# Mutating a minibinder against a glyoxalase-family protein

Our target is a glyoxalase/fosfomycin resistance/dioxygenase domain-containing protein from Actinomycetes.

Target sequence: MTVQLRAYLNFPGTTREALETYRDIFGGELILSTFGEFHAVPEGHEAAGKIMHAELTTEHFVLNAADAIPDMHPVTIGDNVNLALMGTGEEDLAALTAIFDRLAEGGEVEMPLQKQIWGDVYGAVVDRFAMHWMINVGGVGGDRGDAAGEEQAAPVADPTR

Starting binder: SLMARTVRRTKAIAKEAWERGDLSLGHRRLTRLAREVEAEGRGTREAPSARLLVLAAARYMPP

Every structure here is computed, and every effect on binding is a prediction rather than a measurement.

## Leucine 53 to alanine

Mutating the binder's leucine 53 to alanine is predicted to lower binding. Leu53, in helix 3, rests against the target's Phe38 and His53. The alanine candidate cannot be placed reliably on the target, so we can only infer that a methyl group is too small to fill that space. The starting design remains our parent sequence, the one we build on.

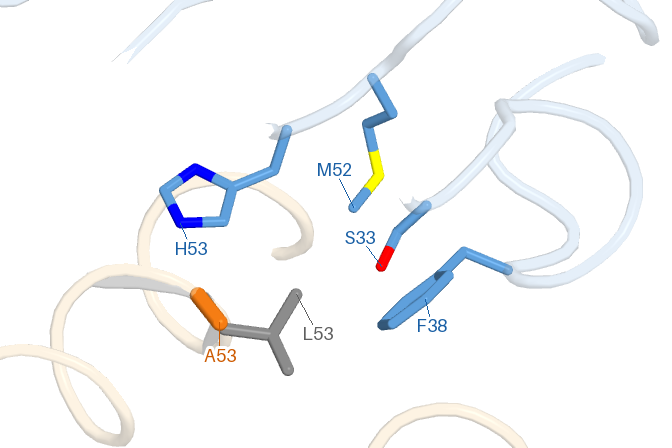
Leucine 53 to alanine, with the old side chain gray, the new one orange, and target Ser33, Phe38, Met52 and His53 blue. Here and below, any dashes link polar atoms that lie close in one sampled model; the text counts only contacts that most of the models share.

## Lysine 15 to arginine

Once we change lysine 15 to arginine, predicted affinity is essentially unchanged. From helix 1, either side chain lies against the target's His39. Both are long and positively charged, which probably makes them interchangeable here. We keep the lysine.

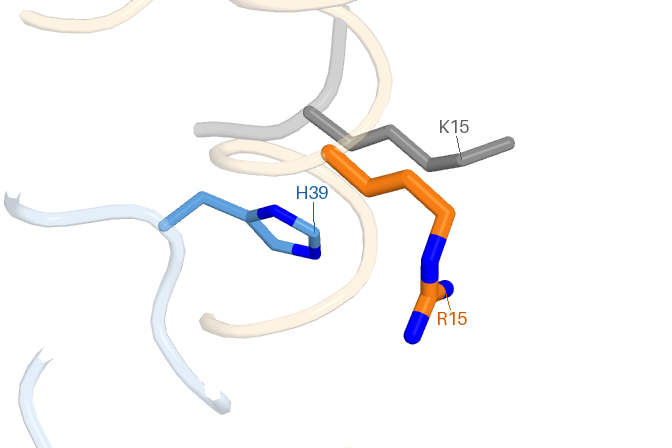
Lysine 15 to arginine, beside target His39.

## Arginine 59 to asparagine

With arginine 59 changed to asparagine, modelled binding is about the same as for the parent sequence. This helix 3 position loses its contact with the target's His73, as does the binder's neighboring Tyr60. That suggests touching His73 contributes little. Arg59 stays.

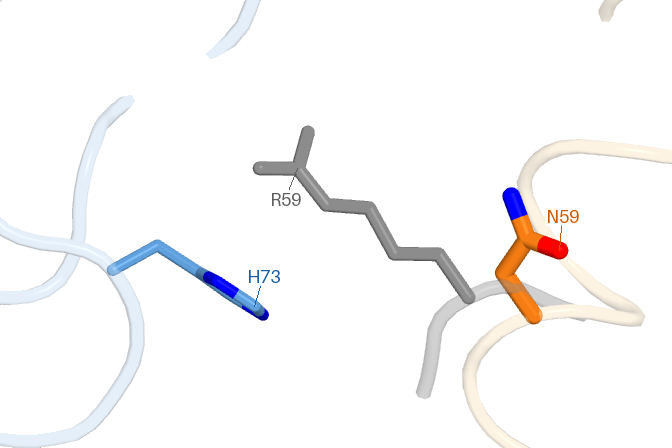
Arginine 59 to asparagine, with target His73.

## Serine 49 to isoleucine

Under the mutation of serine 49 to isoleucine, computed affinity moves downward. Ser49, in helix 3, hydrogen bonds to the target's Arg6 and Glu55. Isoleucine is bulkier and has no hydroxyl to offer these charged partners, a plausible cause, although how this candidate sits on the target is uncertain. We keep the serine.

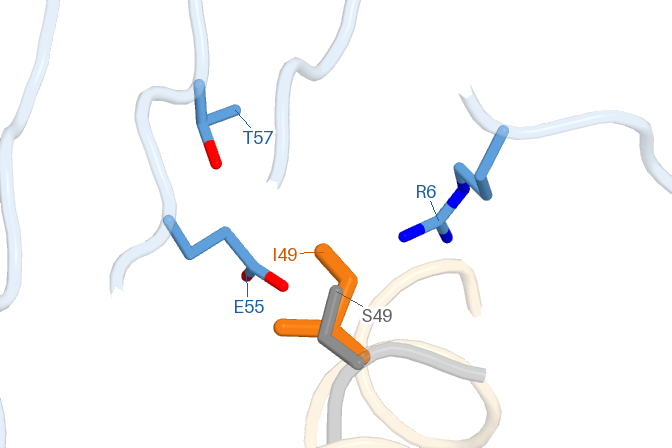
Serine 49 to isoleucine, with target Arg6, Glu55 and Thr57.

## Valine 7 to alanine

Where we change valine 7 to alanine, predicted affinity climbs. Both residues sit against the target's Phe38 from helix 1, so the contacts alone do not explain the gain. Perhaps the smaller side chain lets the helix settle more comfortably against the ring. Ala7 joins the parent sequence.

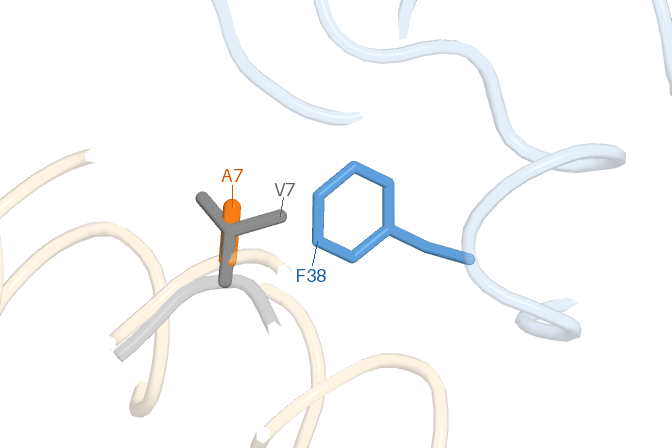
Valine 7 to alanine, beside target Phe38.

## Alanine 7 to leucine

Relative to this new parent sequence, changing alanine 7 to leucine makes a far poorer predicted binder. Leucine only grazes the target's Ile31, Ser33 and Phe38, and farther along helix 1, the binder's Trp18 loses its hydrogen bond to the backbone of target His39. Extra bulk may displace the helix, which would fit the order of alanine, then valine, then leucine. Ala7 stays.

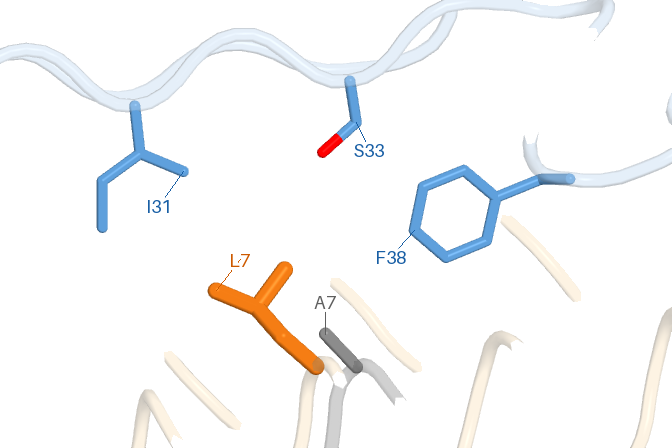
Alanine 7 to leucine, with target Ile31, Ser33 and Phe38.

## Serine 49 to alanine

Mutating serine 49 to alanine is expected to lower binding. Alanine merely brushes the target's Arg6 and Glu55, where serine makes hydrogen bonds. Since this mutation removes the hydroxyl without adding bulk, it points to those bonds as useful in themselves. We retain Ser49.

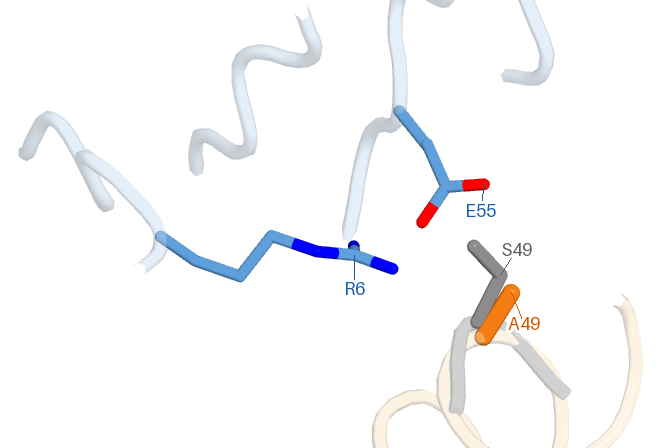
Serine 49 to alanine, with target Arg6 and Glu55.

## Lysine 15 to threonine

Once we change lysine 15 to threonine, computed affinity is lower. Threonine makes a hydrogen bond to the target's His39 but gives up the packing that lysine and arginine both provide. A long side chain lying against this ring seems to be worth more than the new bond. Lys15 remains.

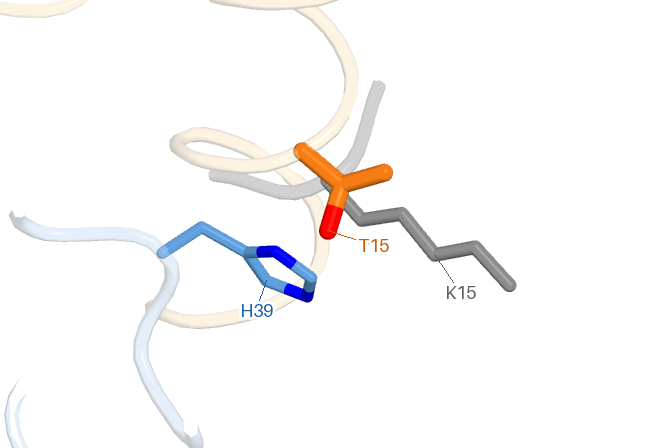
Lysine 15 to threonine, beside target His39.

## Lysine 11 to tyrosine

With lysine 11 changed to tyrosine, predicted binding is much weaker than for the parent sequence. Lys11, in helix 1, lies against the target's Glu37 and Phe38 and forms a salt bridge with that glutamate. Tyrosine replaces a flexible, charged chain with a neutral ring. That may be the cause, but the candidate has no dependable binding geometry to inspect. We keep Lys11.

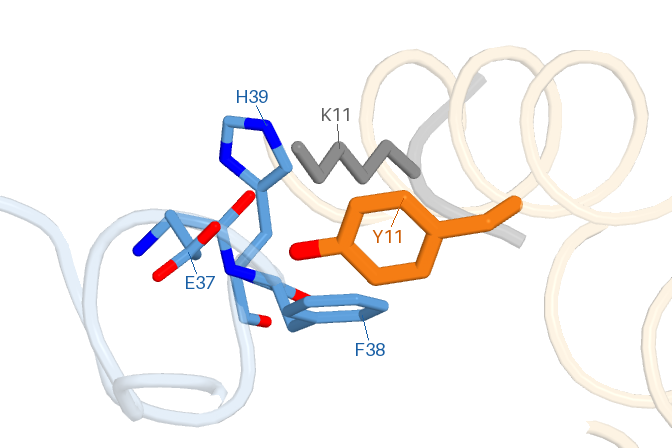
Lysine 11 to tyrosine, laid onto the parent sequence's pose, with target Glu37, Phe38 and His39.

## Serine 49 to arginine

Under the mutation of serine 49 to arginine, modelled affinity moves downward. Arginine meets the target's Glu55 and forms a salt bridge, but the hydrogen bond to target Arg6 is gone. A small hydroxyl, able to both donate and accept, apparently suits these oppositely charged partners better. The parent sequence stands.

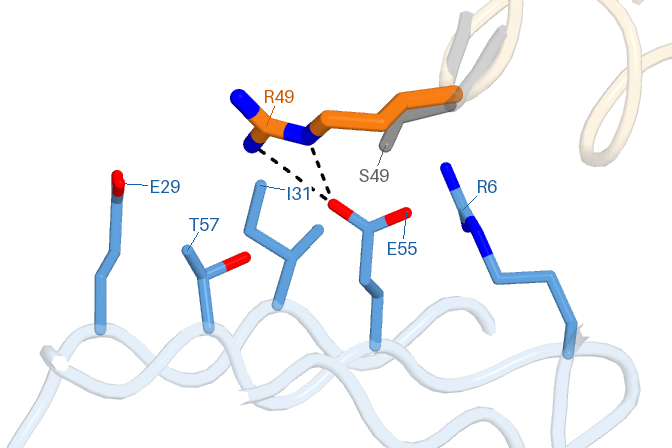
Serine 49 to arginine, with target Arg6, Glu29, Ile31, Glu55 and Thr57.

## Methionine 61 to valine

Where we change methionine 61 to valine, predicted affinity is roughly preserved. Met61, in a binder loop, only skims the target's His39, and valine makes no lasting contact. The binder's Trp18 also loses its packing against target His39 and Pro42, at little apparent cost. We stay with methionine.

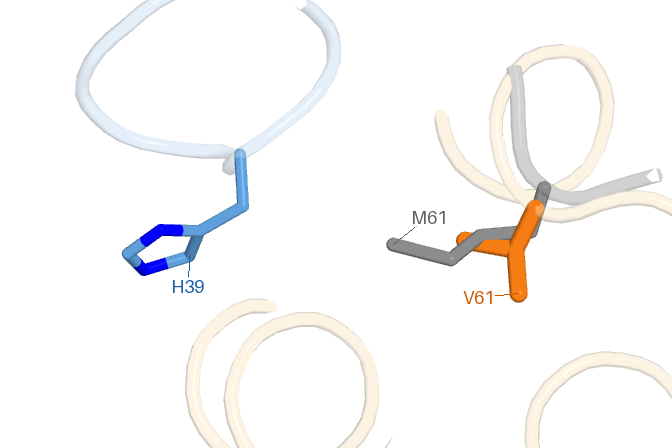
Methionine 61 to valine, with target His39.

## Serine 49 to aspartate

Relative to the parent sequence, changing serine 49 to aspartate makes a much poorer predicted binder. Aspartate forms a salt bridge with the target's Arg6, but it also presses a negative charge against target Glu55, and repulsion probably outweighs the gain. Notice that either charge at this position satisfies one neighbor at the expense of the other. Ser49 stays.

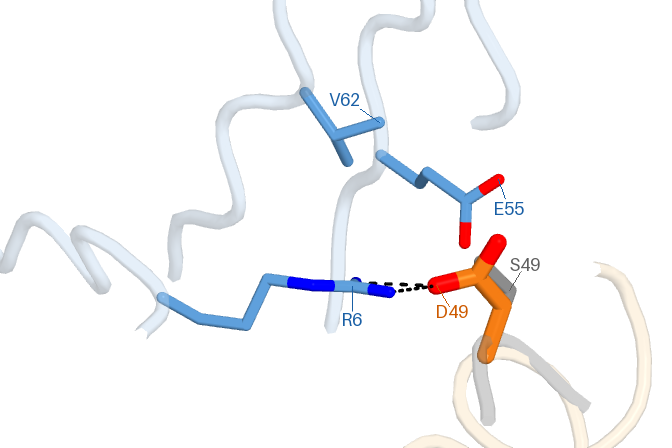
Serine 49 to aspartate, with target Arg6, Glu55 and Val62.

## Lysine 11 to methionine

Mutating lysine 11 to methionine is predicted to lower binding sharply. The candidate's placement is too uncertain for us to read its contacts. Still, methionine is long and flexible like lysine, and shares tyrosine's lack of charge, so the salt bridge to the target's Glu37 is the likely missing ingredient in both candidates. We retain the lysine.

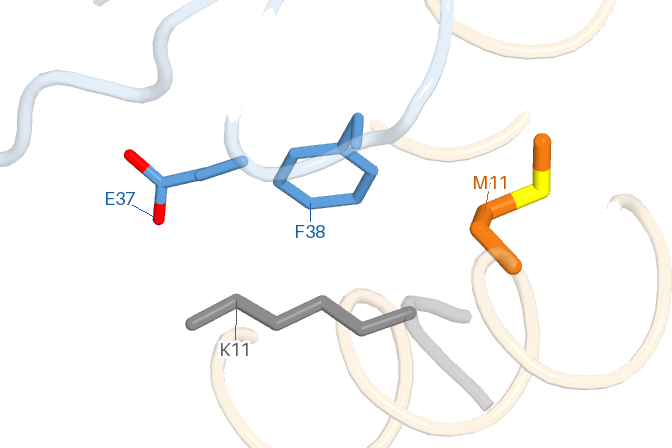
Lysine 11 to methionine, with target Glu37 and Phe38.

## Tryptophan 18 to arginine

Once we change tryptophan 18 to arginine, computed affinity is higher. Trp18, in helix 1, hydrogen bonds to the backbone of target His39 and leans on His39 and Pro42. Arginine keeps the His39 contacts, adds a hydrogen bond to the backbone of target Ala40, and rests against Val41 instead of Pro42. Its flexible chain and donor-rich tip seem well matched to this loop's backbone carbonyls. Arg18 joins Ala7 in the parent sequence.

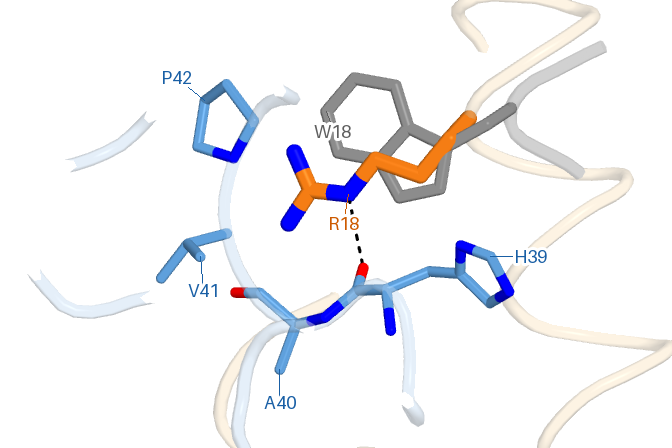
Tryptophan 18 to arginine, with target His39, Ala40, Val41 and Pro42.

## Tyrosine 60 to aspartate

With tyrosine 60 changed to aspartate, modelled binding is far weaker than for the parent sequence. Tyr60, in helix 3, nestles among the target's Phe35, Ala40, Met52, Met72 and His73. Aspartate still touches Phe35, Ala40 and Met72 and hydrogen bonds to His73, but no longer reaches Met52. Losing the ring and placing a charge in largely hydrophobic surroundings probably costs much more than that bond returns. Tyr60 remains.

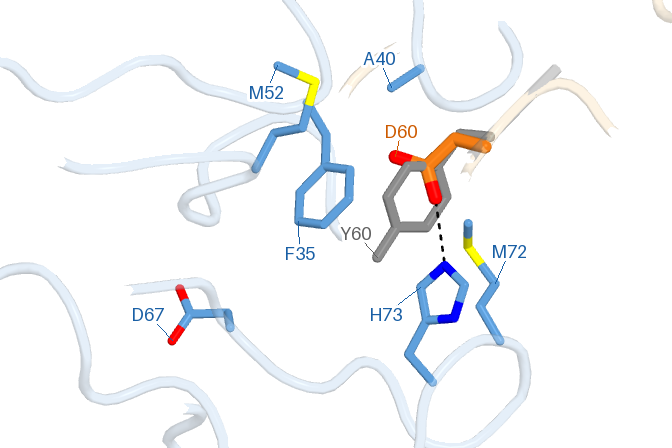
Tyrosine 60 to aspartate, with target Phe35, Ala40, Met52, Asp67, Met72 and His73.

## Alanine 58 to arginine

Under the mutation of alanine 58 to arginine, predicted affinity moves upward. Neither residue at this helix 3 position makes a persistent contact with the target, so direct contacts do not explain the result. An effect on the binder's own structure or overall charge is possible. We carry Arg58 into the parent sequence.

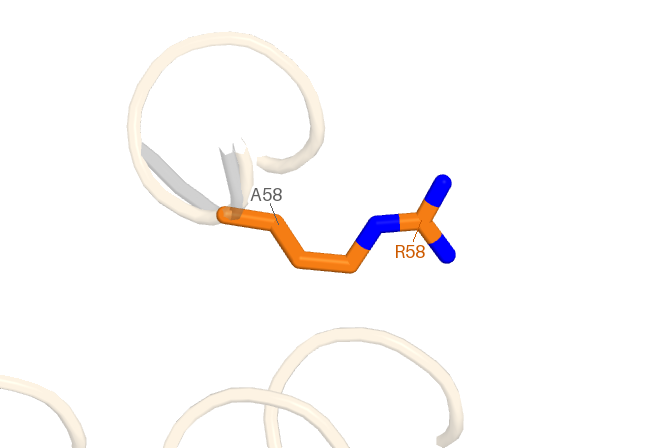
Alanine 58 to arginine, with no target residue near enough to draw.

## Proline 48 to arginine

Where we change proline 48 to arginine, computed affinity is more or less preserved. Pro48, in helix 3, touches the target's Gln4. Arginine keeps that contact and extends to target Thr2, hydrogen bonding to its backbone and side chain. Chain ends are often mobile, which may be why these additions bring no clear benefit. We keep the proline.

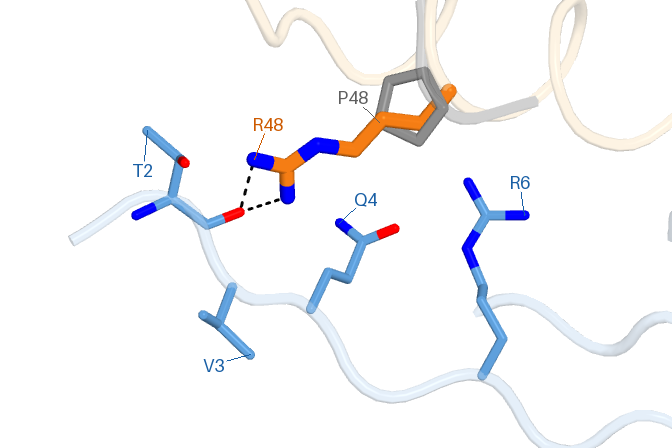
Proline 48 to arginine, with target Thr2, Val3, Gln4 and Arg6.

## The mutations together

The best design overall combines valine 7 to alanine, tryptophan 18 to arginine and alanine 58 to arginine. It is predicted to bind far better than the starting design, and its interface is modelled with confidence.

Final binder: SLMARTARRTKAIAKEARERGDLSLGHRRLTRLAREVEAEGRGTREAPSARLLVLAARRYMPP

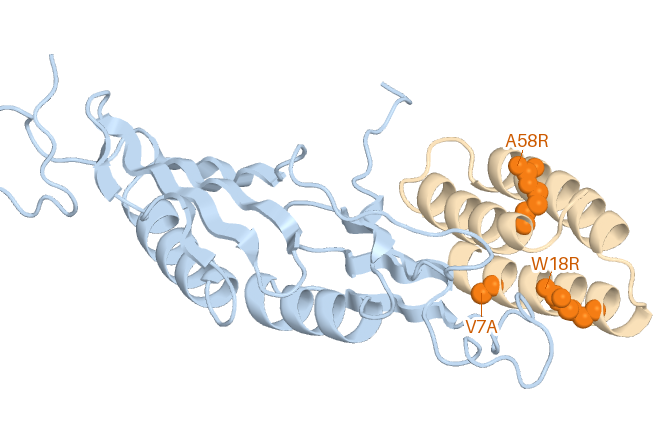
The whole final complex, with the target pale blue, the binder pale orange, and side chains that differ from the start as orange spheres.

## What this target wants from a binder

Helix 1 follows the target's loop from Glu37 to Val41. Here the predictions favor a small residue at binder position 7, which joins Thr10 against target Phe38, and a positively charged lysine at 11 to pair with target Glu37. They also favor lysine or arginine at 15 against target His39, and arginine at 18 to bond with the loop's backbone.

On helix 3, they favor serine at 49, bridging the target's Arg6 and Glu55, a full-sized hydrophobic residue like leucine at 53, and tyrosine at 60 in the patch around target Phe35, Met52 and Met72. The binder's Leu52, Ala56 and Ala57 cover the target strand bearing Met52 and His53, though no candidate tests them. Arginine is favored at 58 for unclear reasons, while positions 48, 59 and 61 tolerate the replacements tried.

The predictions argue against bulk at binder position 7, losing the charge at 11, shortening 15 or 53, a charged or nonpolar residue at 49, and a small acidic one at 60. They favor new polar contacts that, like those of Arg18, preserve the useful interactions a position already makes.